# Shaping a nanobody against a DUF2007 domain-containing protein

The target is a DUF2007 domain-containing protein from unclassified Flavobacteriaceae.

Target sequence: MPHNFVLIYRGSLINVMSLSDALSTKGIVPIVKDPQESARLAGFASMTQQQTLWVHKSEEQQALQSLKSLAL

Starting nanobody, numbered sequentially along the chain: QVQLVESGGGLVQAGGSLRLSCAASGSTSNIFDMGWYRQAPGKQRELVAVITRYGGPTYADSVEGRSTISSDNAKNTVYLQLSSLKPEDTAVYYCNAIEYYDDPDEDEVEYWGQGTQVTVSS

This is the structural model for those sequences.
């Protein structure tokens, strides 16, 4: 079962990298993905590339603490 | 299987306010993003506001300072409060939700409501 990850954040690449750097100080290595934009699925234009950041379920609380402290 | 139902649209005078509601039903536990888009005649659909499970809201520049998005997770409902309305805000407003699975290799799923008309008269 490859279903042990939780989505923590969706946003700009810059913000995702900032969160990734903060998680590194806690020894957490997140997965960063470029999901399909809503504009492509629904035919709407999108000017912004969005990234998702995922961690293992066991890392969820630590990751949320980092996200909160960054106020993204 | 998520269904989104918008309400709260209507005709309002310039300078007035409206509160739009979007109720989500079905299997909502995996919804991460909910938000509002709008489409005026002859224009592309554009973002108005979005709120995520863990983050604060994001607003389009055109409505920043005049709109507030909020959520009531107990009711699976997202609200958009629009104030200081202008004729340029006339559009169909659509609720959007994005569902993510617990596998980053799976594609997300988007849901859209039917839309609610907002008409701002001068």
């Amino acid at each position: 079962m490859p279903h042990n990850f939780v989505l923590i954040y969706r946003g700009s690449l810059i913000n995702v990298m900032s969160l990734s750097d903060a998680l590194s100080t806690k020894g957490i290595v997140p997965i960063v993905k470029d999901p399909q934009e809503s504009a492509r699925l629904a035919g709407f234009a999108s000017m912004t590339q969005q990234q998702t950041l995922w961690v293992h379920k066991s890392e969820e609380q630590q990751a949320l603490q980092s996200l909160k402290s960054l106020a993204l | 299987q998520v269904q989104l139902v918008e309400s709260g649209g209507g005709l309002v005078q310039a300078g007035g306010s409206l509160r739009l509601s979007c109720a989500a039903s079905g299997s909502t536990s995996n919804i991460f993003d909910m938000g509002w888009y709008r489409q005026a005649p002859g224009k592309q659909r554009e973002l108005v506001a979005v709120i995520t499970r863990y983050g604060g809201p994001t607003y389009a520049d055109s409505v920043e300072g005049r709109s507030t998005i909020s959520s009531d997770n107990a009711k699976n409902t997202v609200y958009l409060q629009l104030s200081s309305l202008k004729p340029e805000d006339t559009a169909v407003y659509y609720c959007n939700a994005i569902e993510y699975y617990d596998d980053p290799d799976e594609d997300e799923v988007e849901y859209w409501g039917q839309g609610t008309q907002v008409t701002v008269s001068s």

Every structure and outcome described here is a computed prediction, and none has been measured.

## CDR1 and CDR2

The first step puts leucine in place of the nanobody's Phe32 and asparagine in place of Tyr54, and is predicted to diminish binding. Two aromatic rings are removed, but neither design can be placed reliably on the target, so no contacts explain the result. The starting sequence remains the working design.

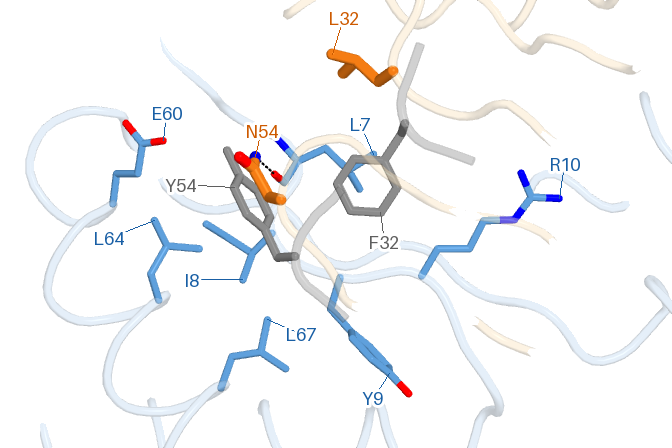
Leucine for Phe32 and asparagine for Tyr54 near target Leu7, Ile8, Tyr9 and Leu64, with old side chains gray, new ones orange and target residues blue. Each close-up shows one of several predicted models, with close polar atoms joined by dashes; the description keeps to bonds found in a majority of the models.

Glutamate in place of Asp33 is predicted to boost binding. The nanobody now takes up a defined position, with Glu33 forming a salt bridge to the target's Arg10. Since the charge is unchanged, the extra methylene probably supplies the reach needed to meet the arginine. Glu33 enters the working design.

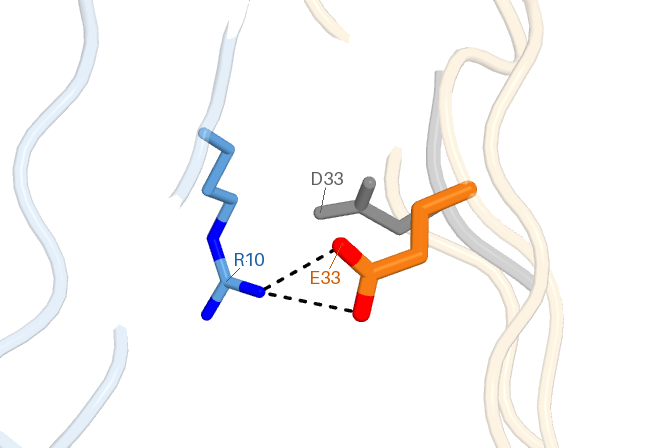
Glutamate for Asp33, beside target Arg10.

With tyrosine in place of Phe32, predicted binding diminishes. The phenylalanine lies against Leu7, Ile8 and Tyr9 on a target strand, whereas the variant has no dependable placement. The added hydroxyl may be too bulky or too polar for this spot, and Phe32 stays.

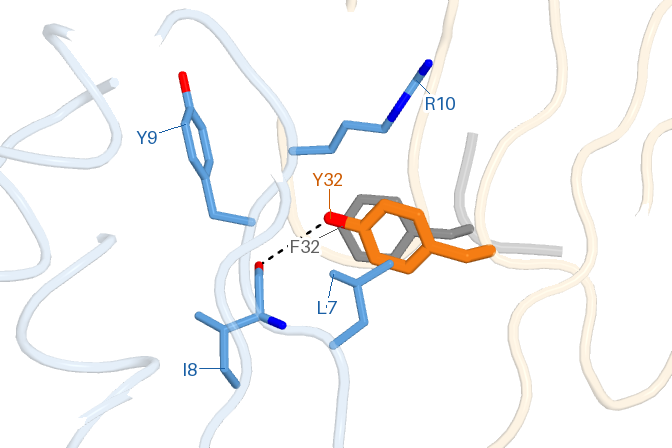
Tyrosine for Phe32, along target Leu7, Ile8, Tyr9 and Arg10.

## CDR2 and CDR3 around the target's strands

The next step combines alanine in place of Gly55 with phenylalanine in place of Tyr100, for a predicted boost in binding. Gly55 only grazes the target's Leu72, while Ala55 rests against its Tyr9. Phe100 keeps the tyrosine's packing with target Leu7, Arg10, Thr52 and Trp54 but gives up the hydrogen bond to Arg10.

Hydrogen bonds also disappear between binder Tyr54 and target Glu60, and between the backbones of binder Asp102 and target Phe5. Better nonpolar packing may outweigh these losses, though neither replacement can be credited alone. Both are carried forward.

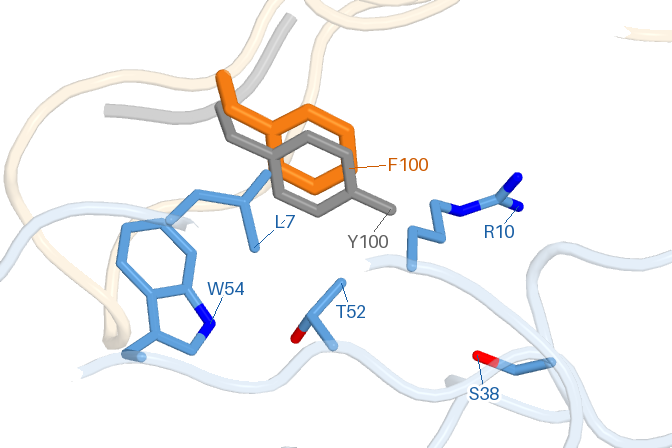
Phenylalanine for Tyr100, among target Leu7, Arg10, Thr52 and Trp54.

Alanine in place of Pro57, together with proline in place of Glu108, is expected to boost binding. Position 57 makes no lasting target contact in either form. Nor does Glu108, but Pro108 meets the target's Leu41. The hydrogen bonds from Tyr54 to target Glu60 and from Asp102 to target Phe5 return, while a backbone bond between Gly56 and target Leu72 goes. Proline may steady CDR3 in a useful shape, although its effect cannot be separated from the alanine's. The working design takes both.

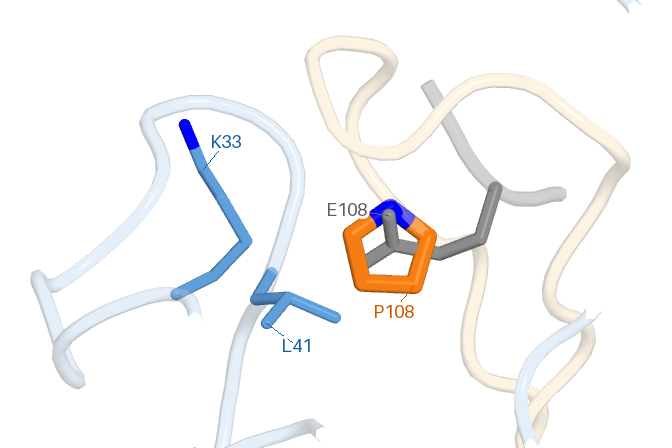
Proline for Glu108, with target Lys33 and Leu41.

Putting asparagine in place of Thr52 boosts predicted binding. Neither side chain touches the target consistently, but the nanobody shifts, and its Asp103 moves from the target's Pro2 to His3. The contacts do not really explain the gain, which could come indirectly through the shape of CDR2. Asn52 is kept.

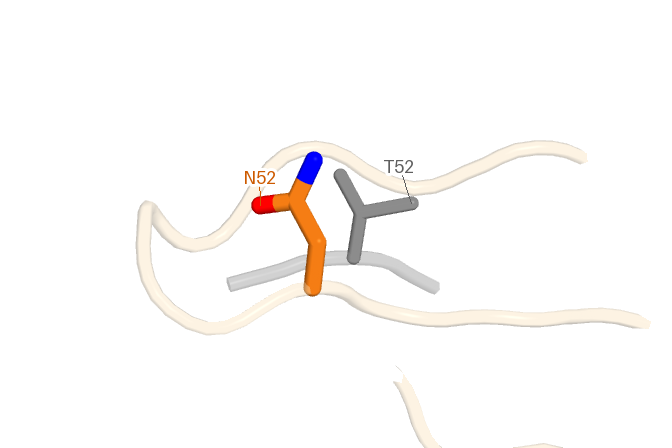
Asparagine for Thr52, with no target residue near enough to draw.

## CDR3 near target Lys33 and Trp54

Serine in place of Pro104 and alanine in place of Asp105 are together predicted to diminish binding sharply. In the working design, Pro104 nestles against the target's Phe5, Ile31 and Trp54, and Asp105 forms a salt bridge with its Lys33. The variant no longer settles convincingly on the target. Losing a nonpolar ring and a charge pair at once plausibly unmoors the loop, and neither replacement is retained.

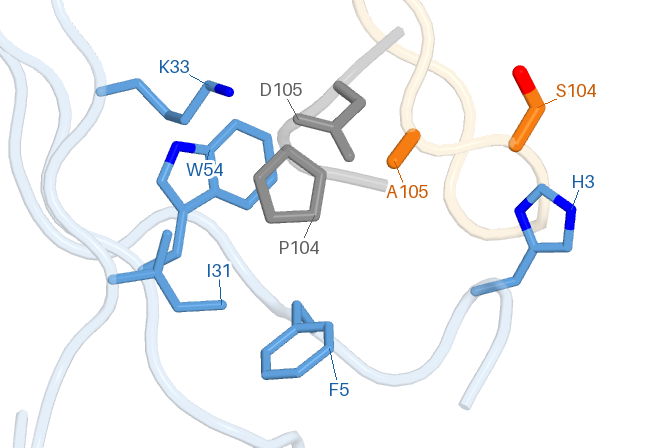
Serine for Pro104 and alanine for Asp105, laid onto the earlier design's pose near target Phe5, Ile31, Lys33 and Trp54.

Leucine in place of Gly56, paired with glutamate in place of Asp105, diminishes computed binding. Leu56 exchanges a glancing contact with target Leu72 for packing against Tyr9, and Glu105 still pairs with target Lys33. However, the nanobody moves, parting Tyr54 from target Leu67 and breaking Asp102's backbone bond to target Phe5. Making room for either longer side chain may cost contacts elsewhere. The pair is dropped.

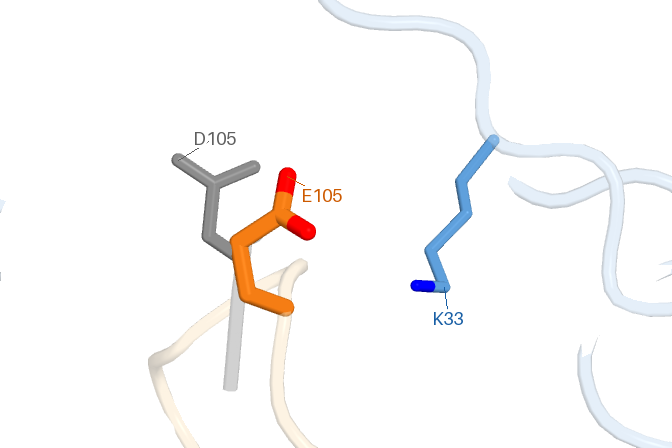
Glutamate for Asp105, beside target Lys33.

When tryptophan goes in place of Tyr101 and leucine in place of Pro108, binding is predicted to diminish. Either ring at 101 only brushes the target's Phe5 and Trp54. Pro108, by now resting on target Ala39, gives way to a leucine that contacts Trp54. Binder Phe100 loses target Arg10 and Thr52 and picks up Val6, while Phe32 gains contact with that arginine. The disturbed seating of Phe100 may be the cost, and the working design stands.

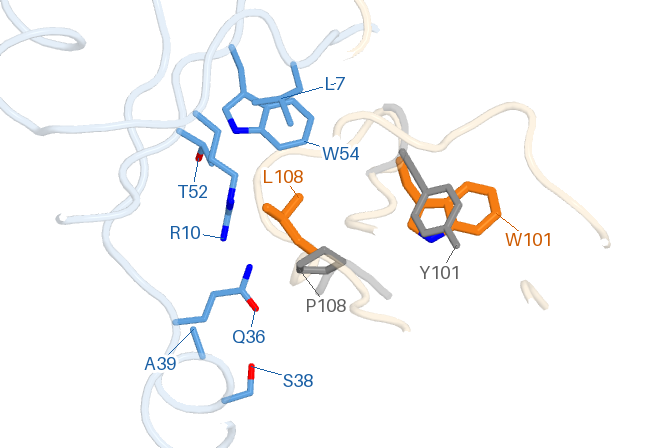
Tryptophan for Tyr101 and leucine for Pro108, near target Arg10, Ala39, Thr52 and Trp54.

## The target's helix and the neighboring strands

Methionine in place of Tyr54, with leucine in place of Ile98, is predicted to diminish binding greatly. Tyr54 spans Ile8 on a target strand and Leu64 and Leu67 on a helix, but methionine reaches only Leu67. Position 98 skims target Arg10 either way. The nanobody shifts, bringing Phe32 against that arginine and letting Arg53 hydrogen-bond to the backbone of target Leu7. These gains apparently cannot make up for the broad ring, though Leu98 may share the blame. Neither replacement is kept.

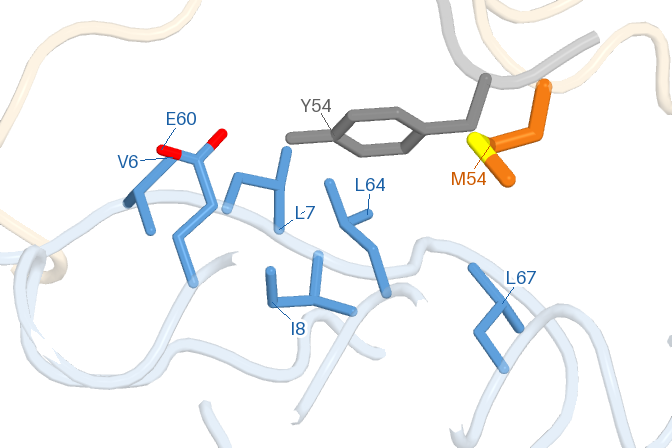
Methionine for Tyr54, facing target Ile8, Leu64 and Leu67.

The following step places leucine at Tyr54 and glutamine in place of Asp102, and predicted binding diminishes steeply. Asp102 normally touches the target's His3, bonds backbone to backbone with its Phe5 and forms a salt bridge with its Lys57. Without that charge and the ring at 54, the variant finds no reliable position. Either loss could be responsible, and both original residues remain.

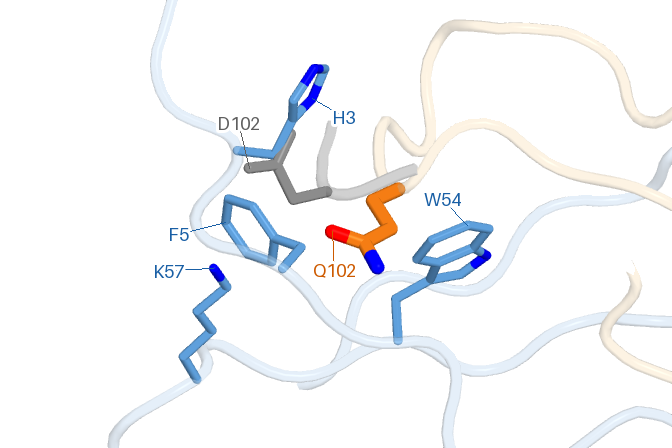
Glutamine for Asp102, near target His3, Phe5, Trp54 and Lys57.

Tryptophan in place of Phe100 is expected to diminish binding. The indole holds on to target Leu7, Thr52 and Trp54 but trades Arg10 for Phe44, and the binder's Trp112 gains contact with target Ala42. Touching more of the target need not mean fitting it better, and the smaller ring seems better matched to the surface beside Arg10. The working design keeps Phe100.

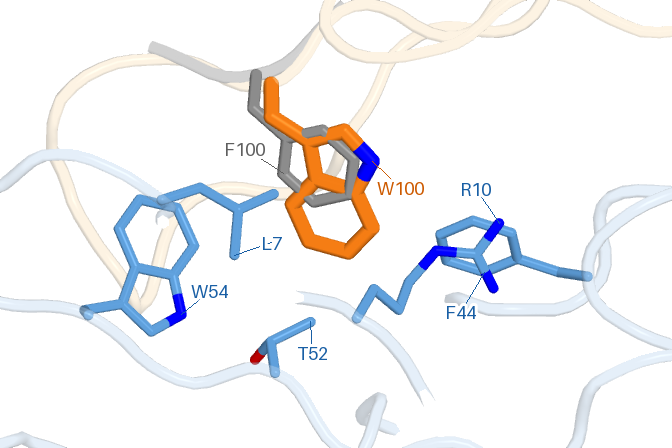
Tryptophan for Phe100, among target Leu7, Arg10, Phe44, Thr52 and Trp54.

Phenylalanine in place of Tyr54 and histidine in place of Pro104 strongly diminish modelled binding. The variant's position is too uncertain to read contacts from. Phenylalanine preserves the ring that lies on the target's helix, whereas histidine brings a larger, more polar group to the patch of target Phe5, Ile31 and Trp54 and frees the backbone. That makes histidine a reasonable suspect, but the missing hydroxyl is not cleared. Both are discarded.

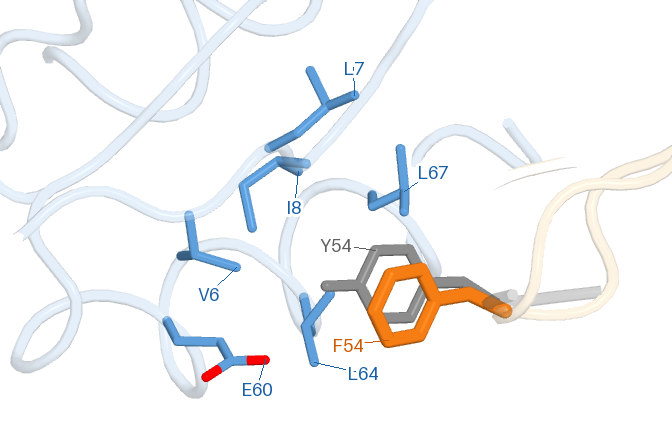
Phenylalanine for Tyr54, laid onto the earlier design's pose beside target Ile8, Glu60, Leu64 and Leu67.

Serine in place of both Gly56 and Pro104 is predicted to diminish binding by a wide margin. Ser56 gains contact with target Leu67 and a hydrogen bond to the backbone of Leu72. Ser104, however, leaves the proline's hydrophobic patch and merely grazes target Met1.

As the nanobody shifts, its Asp102 meets target Val6, and its Asp103 and Asp105 bond to the target backbone at Asn4 and Met1. Meanwhile Tyr54 loses target Leu67, and Asp102 loses its bonds to target Phe5 and Lys57. Every variant lacking Pro104 fares much worse, suggesting that it anchors the loop, although it is never replaced alone. The working design is unchanged.

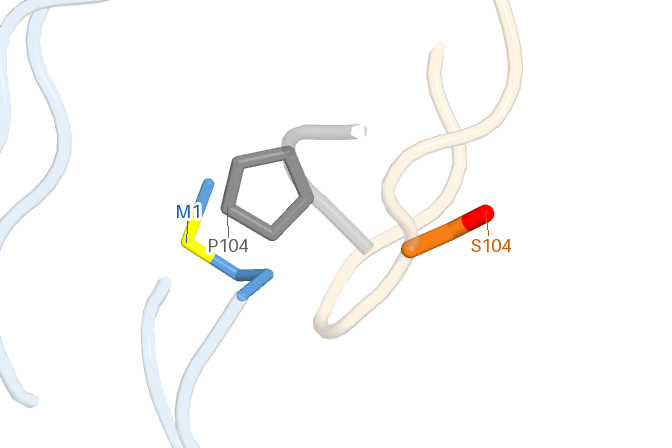
Serine for Pro104 near target Met1, with the old binder laid onto the new pose.

## Along the target's N-terminal strand

With methionine in place of Phe100, computed binding is greatly diminished. Methionine retains target Leu7 and Trp54 but misses Arg10 and Thr52. The nanobody moves, Ile98 comes against that arginine, and Asp102 loses its backbone bond to target Phe5 and salt bridge to Lys57. A flat, rigid ring probably seats CDR3 in a way that a flexible chain cannot, which would fit the milder penalty for tryptophan. Phe100 stays.

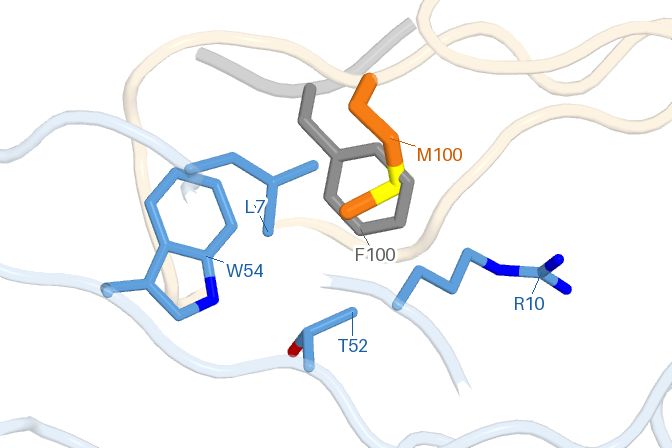
Methionine for Phe100, with target Leu7, Arg10, Thr52 and Trp54.

Histidine in place of Tyr101 and asparagine in place of Asp102 are predicted to diminish binding. His101 keeps only a faint contact with target Trp54. Asn102 lies against target His3 and bonds to its backbone, but lacks the links to Phe5 and Lys57, and binder Asp103 loses His3. Since position 101 touches so little, the missing charge is the likelier cause. Neither replacement goes forward.

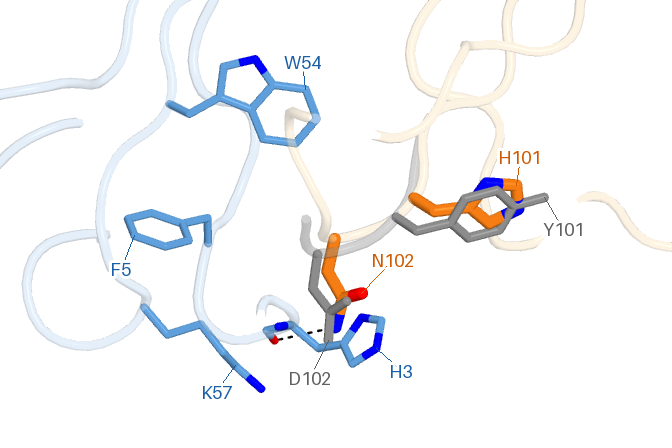
Histidine for Tyr101 and asparagine for Asp102, near target His3, Phe5, Trp54 and Lys57.

Isoleucine in place of Phe32 severely diminishes predicted binding. Where the phenyl ring covers target Leu7, Ile8 and Tyr9, the branched side chain leaves the nanobody without a trustworthy placement. Taken with the tyrosine result, this suggests that the site prefers a side chain that is both flat and nonpolar. Phe32 is retained.

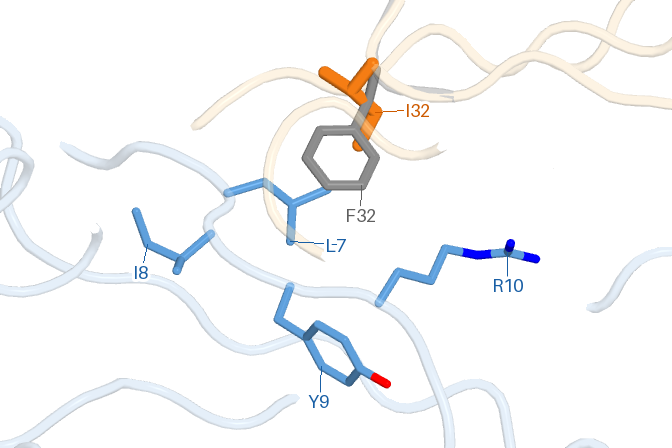
Isoleucine for Phe32, laid onto the earlier design's pose along target Leu7, Ile8, Tyr9 and Arg10.

Arginine in place of Asp102 is predicted to diminish binding. The aspartate's contacts with target His3, Phe5 and Lys57 give way to a positive charge close to that lysine, and binder Asp103 also loses His3. Repulsion probably contributes, and the neutral amides tried here likewise point to a preference for an acid. Asp102 remains.

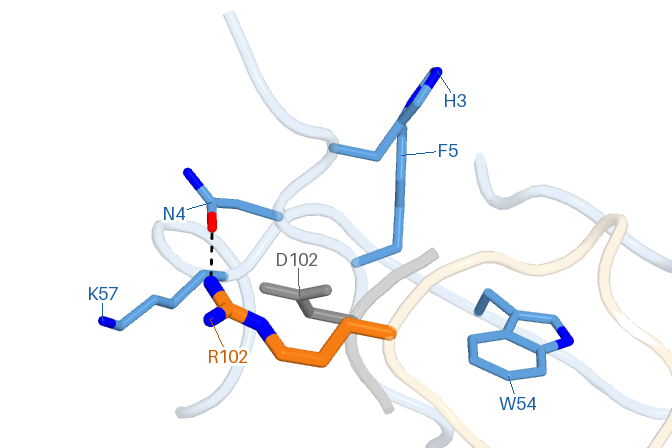
Arginine for Asp102, near target His3, Phe5 and Lys57.

## The whole interface

The best design is the working design reached with asparagine in place of Thr52, which also carries Glu33, Ala55, Ala57, Phe100 and Pro108. Together these replacements are predicted to boost binding greatly over the start, with moderate confidence in the modelled interface.

Final sequence: QVQLVESGGGLVQAGGSLRLSCAASGSTSNIFEMGWYRQAPGKQRELVAVINRYAGATYADSVEGRSTISSDNAKNTVYLQLSSLKPEDTAVYYCNAIEFYDDPDEDPVEYWGQGTQVTVSS

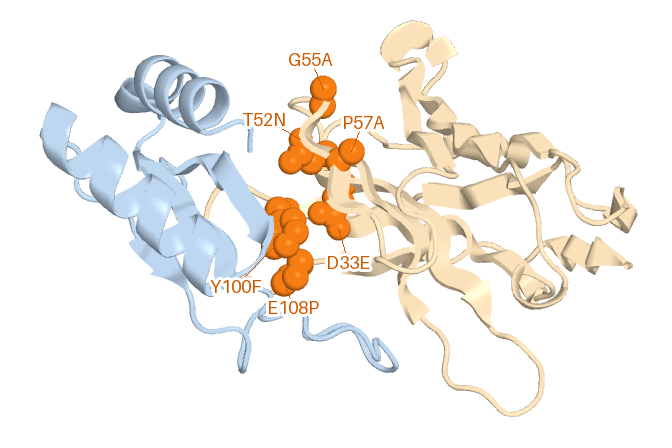
The final complex, with the target pale blue, the binder pale orange and side chains that differ from the start as orange spheres.

The predictions favor a binder that lays rings across the target's nonpolar surface. Phe32 covers target Leu7, Ile8 and Tyr9, and Phe100 sits among target Leu7, Arg10, Thr52 and Trp54. Tyr54 bridges target Ile8 and the helical Leu64 and Leu67, while Pro104 fits against target Phe5, Ile31 and Trp54. Asp103 and Pro108 add contacts with the target's loops at His3 and Ala39.

Around this core, they favor acids facing the target's basic residues: Glu33 for Arg10, Asp105 for Lys33 and Asp102 for Lys57, with Asp102 also bonding to the backbone of target Phe5. Single replacements support the preferences at binder positions 32, 33, 100 and 102, while those at 54, 104 and 105 rest on paired ones.

The predictions argue against aliphatic side chains at 32, 54 or 100, a hydroxyl on the ring at 32, a larger ring at 100, removal of Pro104, and a neutral or positive residue at 102. They also disfavor new contacts gained at the price of pulling Tyr54 away from the target's helix.